Substitutions in a nanobody designed against UPF0102 protein ENN08_02045

The target is UPF0102 protein ENN08_02045 from Bacteroidota, with the sequence: MAEHNELGKSGEQIAIEHLTNKGYKILETNWRAGRFEIDIIAQVNKQIIVAEVKTRTSNYLMEPEAAVTKDKRRMLIKAADIYVQRHNIDLEVRFDIISIVISKEEFRINHIEDAFYPMM

The starting nanobody, numbered sequentially along its chain, is: EVQLQASGGGLVQAGGSLRLSCAASGSTSNILAMAWYRQSPGKERELVAKSIVALIYYADSVKGRFTISNDAAKNTVDLQMNSLKPEDTAVYYCNAGYLVDGGRGSEQSQVWGQGTQVTVSS

The predicted pose of the binder on its target:
Amino acid sequence: MAEHNELGKSGEQIAIEHLTNKGYKILETNWRAGRFEIDIIAQVNKQIIVAEVKTRTSNYLMEPEAAVTKDKRRMLIKAADIYVQRHNIDLEVRFDIISIVISKEEFRINHIEDAFYPMM
Amino acid sequence: EVQLQASGGGLVQAGGSLRLSCAASGSTSNILAMAWYRQSPGKERELVAKSIVALIYYADSVKGRFTISNDAAKNTVDLQMNSLKPEDTAVYYCNAGYLVDGGRGSEQSQVWGQGTQVTVSS
Repeated sequence: MAEHNELGKSGEQIAIEHLTNKGYKILETNWRAGRFEIDIIAQVNKQIIVAEVKTRTSNYLMEPEAAVTKDKRRMLIKAADIYVQRHNIDLEVRFDIISIVISKEEFRINHIEDAFYPMM
Repeated sequence: EVQLQASGGGLVQAGGSLRLSCAASGSTSNILAMAWYRQSPGKERELVAKSIVALIYYADSVKGRFTISNDAAKNTVDLQMNSLKPEDTAVYYCNAGYLVDGGRGSEQSQVWGQGTQVTVSS
């Protein structure tokens, strides 16, 4: 079944509330530069956080924090570089994954900090 | 803390309409879901309609007759009930879901309002 726009939007908003509750400052949502996309850009503890949000329903028997593909990692690393250069940001970047499960009974969040590092 | 106040119940003839309203007060900024449940005598409380951010769920028995709507600026959720039937007779409860800090992640917590009686006569 194709993913619904409503599911993705709901997952991203839940992720934003989660980050805000944890003291993150939300800088951007759904940021785009050409073909590059970042779900959430935030700041905490003098770091820029690039967060990829993965949302699914309870109907799926999926691995929880699905690994981000090598291609997606490369895209996110390049996108983050563009963002920090454009805004003259001199802070380190941390890449996170936020996994969200939504059902009519509940929603759950698993936040993986430092999910991957840029290659040299 | 979040507190909920439900209103709008009453007695109505079959085929009629009622609008229930639920107002949230207190620490409302992190409410992500609002819902209406109902409970008839001798039965378990059941979901009627729920809004989770952009997702909306309805019980099959009310689809096409009931509409849930949110006003985020006022922290209210309304349930417009049309074409009411005697089997819709129940105490209706408002429910809100919000995030609490749960270690590595966040977990959903819930709060319930007091019920409002809806009685549909034939």

All structures and changes in binding described here are computational predictions rather than experimental observations.

With the starting design as the template, what does G to I at position 103 in CDR3 do? Predicted binding is essentially unchanged. The glycine's backbone hydrogen bond to target K22 disappears, and isoleucine finds no lasting partner. Elsewhere, binder V53 gains packing against target I14, while binder I52 loses a backbone hydrogen bond to target S10. The template is kept.

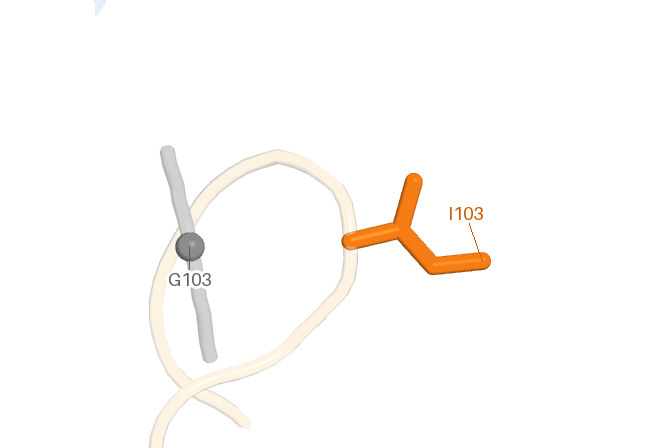
G to I at position 103, with the old binder overlaid on the new pose, the old side chain gray and the new one orange; target residues, blue in close-ups, are too distant to appear. These views use one predicted model apiece and draw its polar contacts as dashes; only those that persist from model to model count as bonds in the text.

How does a mutant fare with I to L at position 52 in CDR2, plus G to D at position 105 and S to G at position 106 in CDR3? It scores far below the template and has no reliable docked position. In the template, I52 packs against target I102, S106 hydrogen-bonds to target H18, and G105 only grazes target H18 and K22. This mutant cannot show which substitution is responsible.

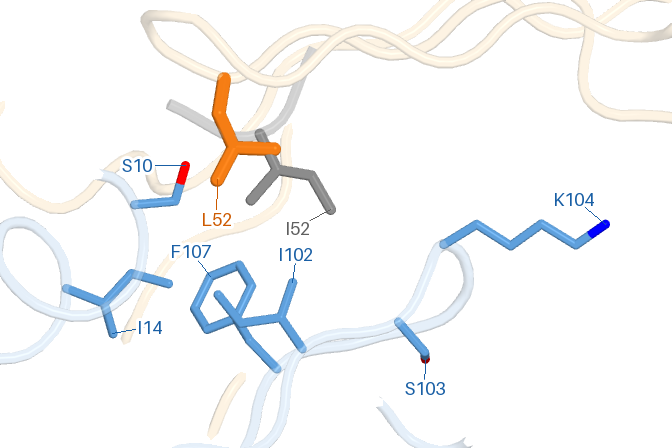
I to L at position 52, overlaid on the template's pose near target S10, I14, I102 and F107.

What about G to D at position 105 alone? The modelled interaction gets much weaker, again without a dependable pose. Since the glycine hardly meets the target, lost contacts explain little. Aspartate may restrict the loop's shape, or add an unwelcome negative charge to a loop that already carries D101 and E107.

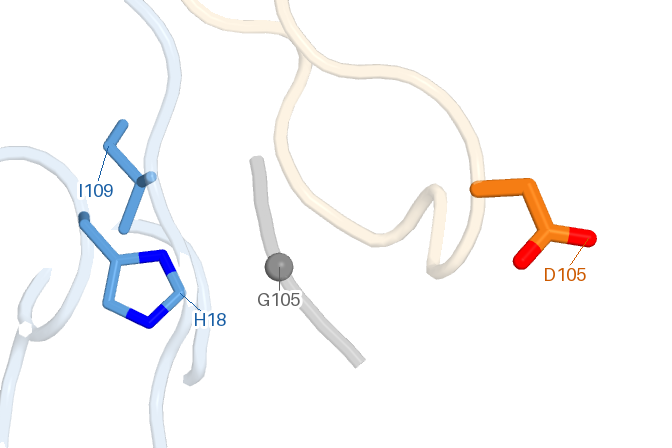
G to D at position 105, overlaid on the template's pose near target H18 and I109.

What happens when V to L at position 53 in CDR2 accompanies G to D at position 105? This mutant is predicted to bind far more weakly and cannot be placed with confidence. V53 normally rests against S10 and Q13 on a target helix. Because D105 alone has the same effect, we learn only that leucine does not compensate for it.

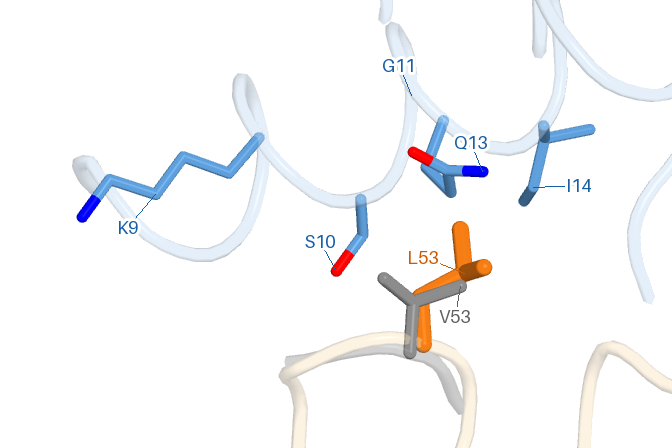
V to L at position 53, overlaid on the template's pose near target S10, Q13 and I14.

And if G to D at position 105 is paired with D to I at position 101, also in CDR3? The pair is predicted to improve binding and becomes the template. Position 101 trades a salt bridge with target K22 for packing against target N21. D105 now lies against target I109 and N110 and hydrogen-bonds to the backbone of target H111, while the backbone of binder R104 bonds to target K22. Removing one aspartate may let the loop settle where the other can reach the target's strand. D105 thus depends on its context, and I101 is not tested alone.

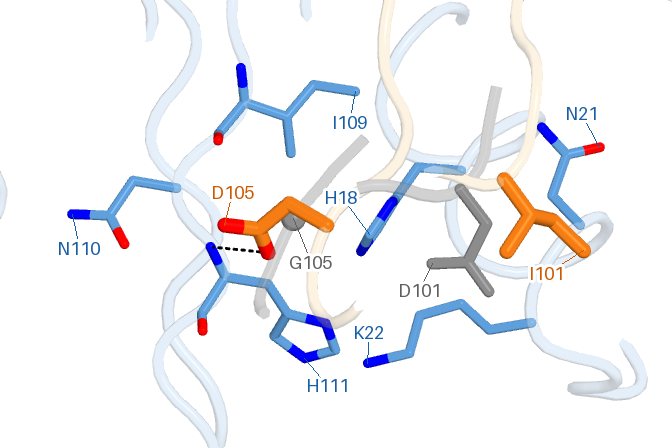
D to I at position 101 and G to D at position 105, with target N21, K22, I109, N110 and H111.

What is the effect of R to P at position 104 in CDR3? The modelled interaction gets weaker, so arginine stays. Its backbone hydrogen bond to target K22 gives way to a glancing contact. Proline restricts backbone angles, and in this version of the loop it may hold the backbone away from the lysine.

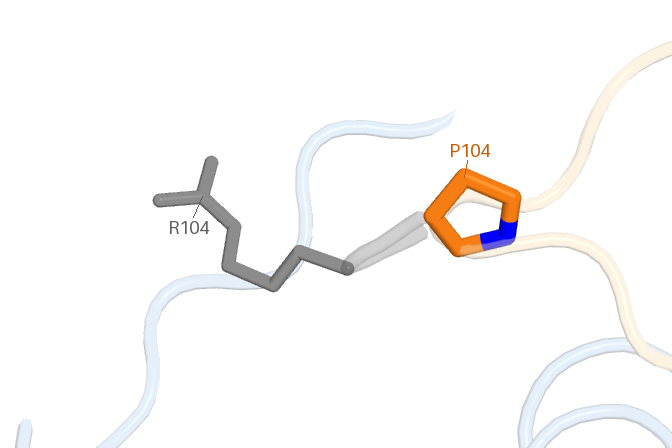
R to P at position 104, with the old binder overlaid on the new pose and no target residue near enough to draw.

How does L to P at position 99 in CDR3 compare? It is greatly inferior by the score. Leucine reaches both E17 and H18 on the target's helix and F107 and I109 on its strand, whereas proline keeps only the strand. The binder shifts and makes new contacts, including a backbone pairing of its V100 with target I109, but loses its hold on target N21 and hydrogen bonds to target S10 and K22. Leucine's reach across helix and strand seems to keep the nanobody seated.

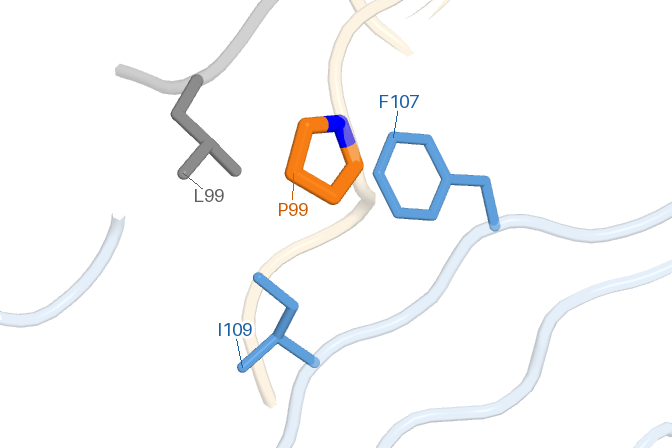
L to P at position 99, with the old binder overlaid on the new pose beside target F107 and I109.

What follows from E to R at position 107 in CDR3? The mutant is predicted to bind more tightly and takes over as the template. Glutamate has no steady contact, and arginine only brushes target F107 and I109, although binder L99 gains packing against target N21. Direct contacts hardly explain the gain. Reversing the charge may suit a stretch of target that includes the acidic E105 and E106.

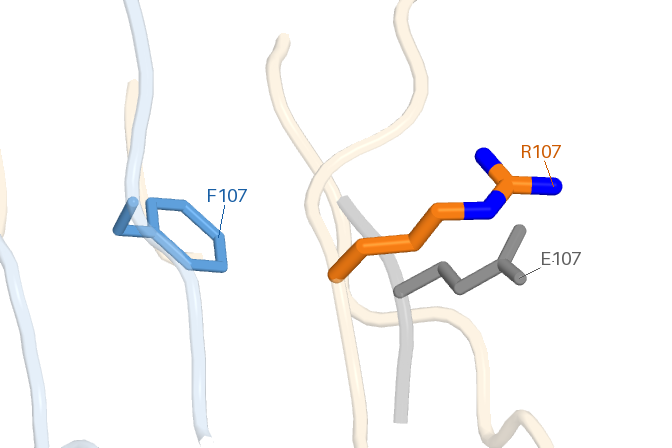
E to R at position 107 of the binder, beside target F107.

How do I to S at position 101, R to E at position 107 and Q to V at position 108, all in CDR3, perform together? They are predicted to impair binding severely. S101 hydrogen-bonds to target N21 in place of isoleucine's packing against N21 and K22, and binder E107 is again out of contact. V108 still touches target F107 but lacks glutamine's backbone pairing with it and its packing against target E106. Binder D105 also loses packing against target I109 and N110. The loop's grip on the strand appears to loosen, though no single substitution can be blamed.

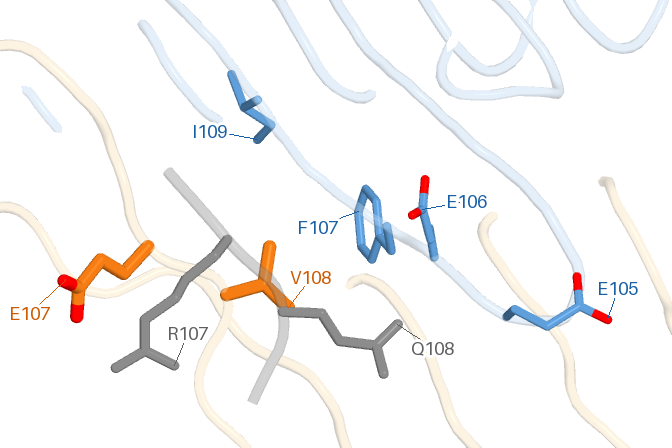
R to E at position 107 and Q to V at position 108, with target E105, E106, F107 and I109.

What do I to L at position 52 and S to G at position 106 do on this template? The modelled interaction becomes much weaker. L52 exchanges packing against target I102 for F107 and gains a backbone hydrogen bond to target S10. The template's S106 links helix and strand, hydrogen-bonding to target H18 and pairing its backbone with target I109, but glycine only skims them. Losing that link is a plausible cause, though leucine may contribute.

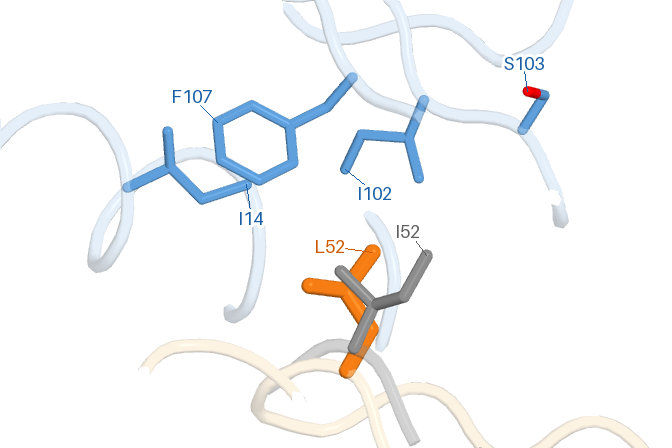
I to L at position 52, with target I14, I102, S103 and F107.

Suppose S to G at position 106 comes with V to L at position 53: what then? The mutant scores well below the template, by a large margin. L53 meets the same target residues as valine, S10, Q13 and I14, although binder A54 loses its hydrogen bond to target S10. G106 keeps the backbone pairing with target I109 but loses H18. The recurring loss of serine's bond to H18 suggests that its hydroxyl matters, although G106 is never tested alone.

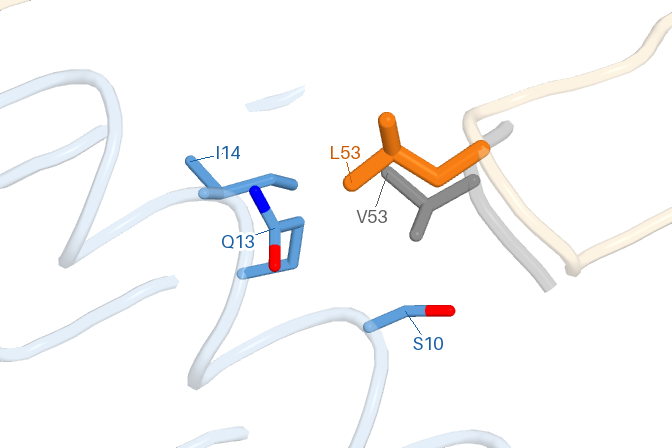
V to L at position 53, with target S10, Q13 and I14.

What comes of L to R at position 55 in CDR2, D to H at position 105 and R to I at position 107? Predicted binding is far weaker, and no trustworthy pose emerges. L55 normally nestles among target E6, L7, S10 and I102, a partly nonpolar site likely to suit arginine poorly. The mutant also replaces the aspartate that bonds to target N110 and H111 and removes the binder's favorable R107, so the causes cannot be separated.

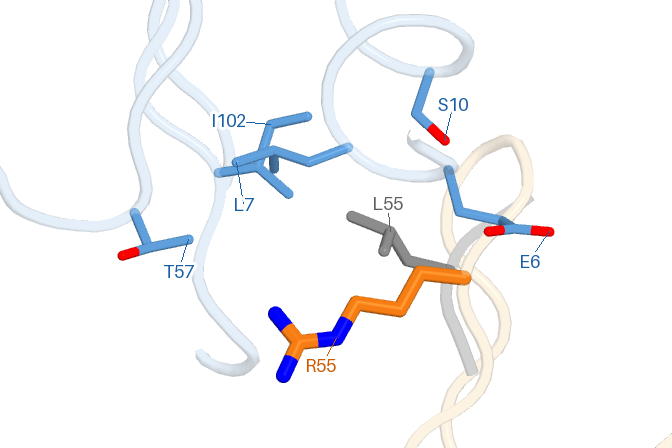
L to R at position 55, overlaid on the template's pose near target E6, L7, S10 and I102.

Where do S to R at position 29 in CDR1, G to A at position 103 and D to E at position 105 leave the design? It is far inferior by the score. Binder R29, like serine, merely grazes target E17. A103 loses the backbone hydrogen bond to target K22, as do the neighboring R104's bonds to H18 and K22 disappear. The longer E105 forms a salt bridge with target R108 but gives up aspartate's hydrogen bonds to target N110 and H111, and binder R107 ends up near the like-charged target R108. The salt bridge apparently cannot offset these changes.

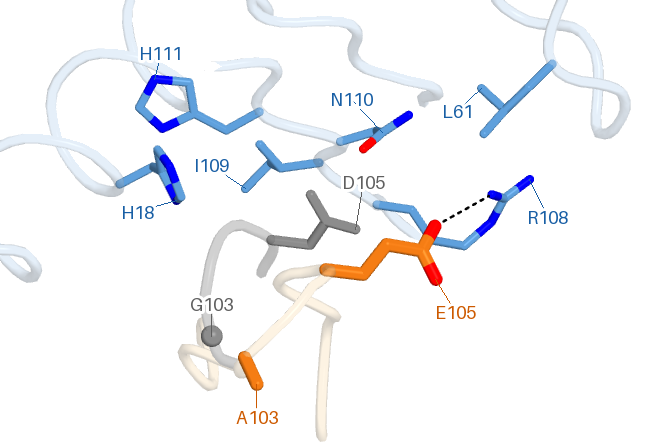
G to A at position 103 and D to E at position 105, with target H18, R108, I109, N110 and H111.

What results from I to F at position 52, with G to T at position 97 and I to G at position 101 in CDR3? The combination is predicted to impair binding greatly, leaving the pose uncertain. Phenylalanine may crowd the space beside target I102, and threonine adds bulk where glycine just reaches target F107. Glycine at 101 has no side chain to lay against target N21 and K22. Any of these could contribute.

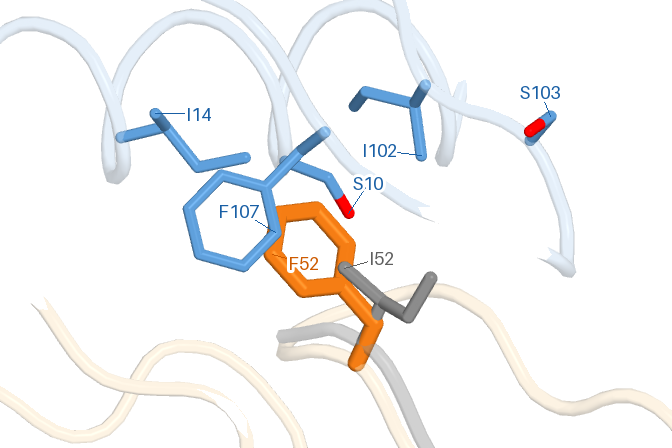
I to F at position 52, overlaid on the template's pose near target S10, I14, I102 and F107.

How does CDR3 respond to Y to V at position 98, R to P at position 104 and Q to N at position 110? The modelled interaction gets stronger, making this mutant the template. Position 98 touches target F107 only lightly before and after, and binder position 110 has no steady contact either way. P104 keeps a backbone hydrogen bond to target K22 but loses the one to H18, while binder L99 gains packing against target F107. These contacts do not clearly explain the gain. Proline was unfavorable alone on an earlier template, so its effect may depend on the surrounding loop.

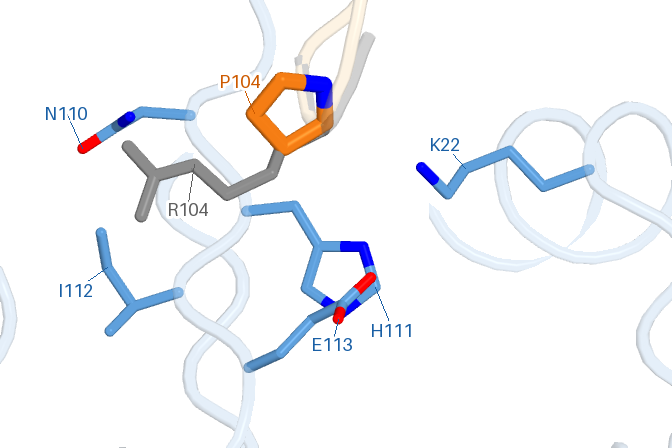
R to P at position 104, with target K22, N110, H111 and E113.

What is the outcome of K to N at position 50 and L to I at position 55 in CDR2, with Q to L at position 108? The mutant is predicted to bind much more weakly. Asparagine seems too short to replace lysine's hydrogen bonds to the backbone of target K104 and E105. I55 keeps target L7 and S10 but loses E6 and I102. L108 still packs against target F107, without glutamine's hydrogen bonds to its backbone. Binder L32 and L99 also lose target F107, so the damage is widespread.

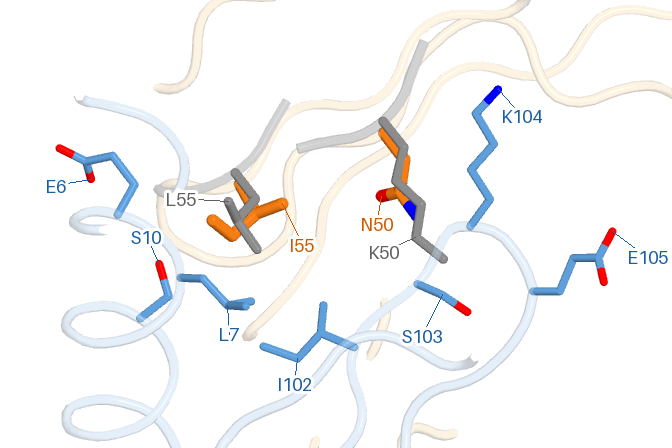
K to N at position 50 and L to I at position 55, with target E6, L7, S10, I102, K104 and E105.

What does Y to W at position 57 in CDR2 change? The mutant scores about level with the template, which keeps its tyrosine. Tryptophan still lies against target K104 but loses S103. Either aromatic ring can probably cover the lysine's hydrocarbon stem, with no evident benefit from extra size.

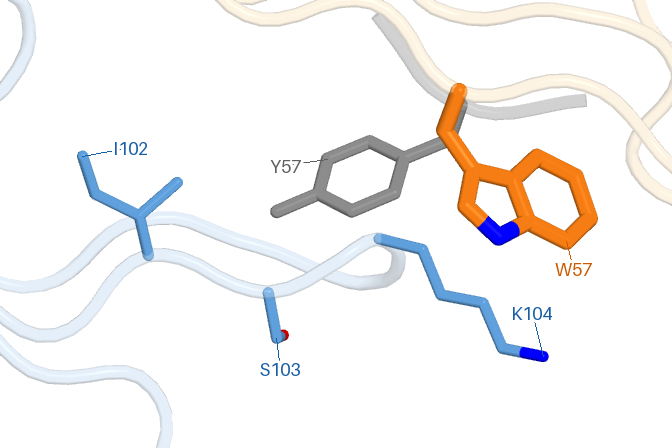
Y to W at position 57, with target I102, S103 and K104.

How do I to D at position 101 and Q to G at position 108 affect the design? Modelled binding gets far weaker, with no convincing pose. Glycine removes the side chain that packs against target E106 and F107 and bonds to the latter's backbone. The mutant also reunites binder D101 with D105, a combination that fares poorly wherever it appears. Either change could account for the result.

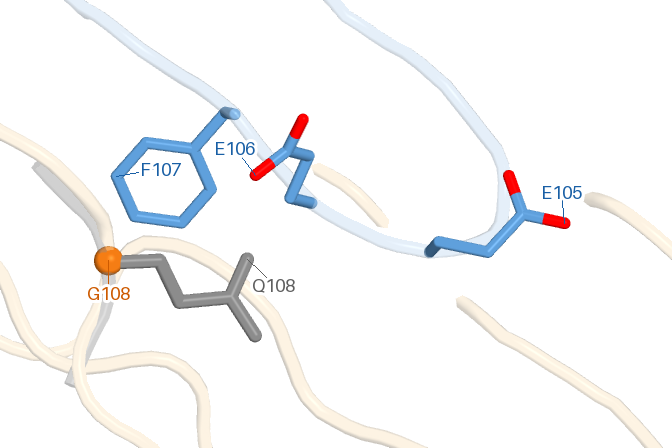
Q to G at position 108, overlaid on the template's pose near target E105, E106 and F107.

The best design carries V98, I101, P104, D105, R107 and N110, all in CDR3. It scores far above the start and has a confidently predicted interface.

Its sequence is: EVQLQASGGGLVQAGGSLRLSCAASGSTSNILAMAWYRQSPGKERELVAKSIVALIYYADSVKGRFTISNDAAKNTVDLQMNSLKPEDTAVYYCNAGVLVIGGPDSRQSNVWGQGTQVTVSS

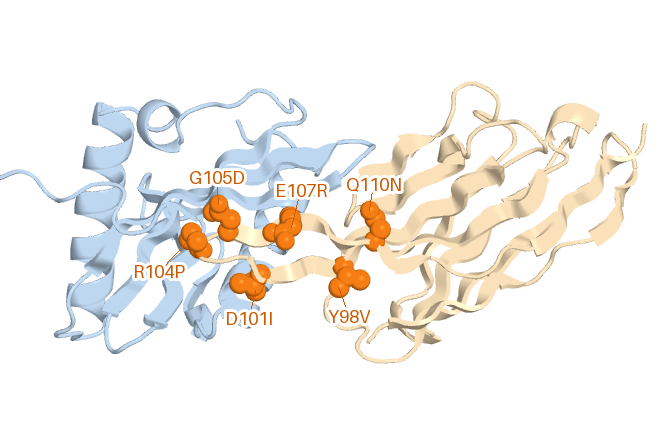
The whole complex, with the target pale blue, the binder pale orange and side chains that differ from the start as orange spheres.

The predictions favor a binder that holds the target's helix and neighboring strand together. On the binder, that means leucine at 99 to span target E17, H18 and F107, and nonpolar isoleucine at 101 against target N21 and K22. Along the strand, they favor aspartate at 105 for target N110 and H111, serine at 106 to link target H18 with I109, and glutamine at 108 for the backbone of target F107. Arginine is preferred to glutamate at binder position 107. In CDR2, they favor keeping the aliphatic I52, V53 and L55 against the helix and target I102, the long K50 for the target's loop backbone, and an aromatic ring at 57 beside target K104. Many of these preferences rest on combined substitutions and remain tentative.

The predictions argue against proline at binder position 99, aspartates at both 101 and 105, and, less certainly, removing the hydrogen-bonding side chains at 50, 106 and 108. Aspartate at 105 and proline at 104 each score poorly alone yet belong to the best design, so they are favored only together with the loop around them.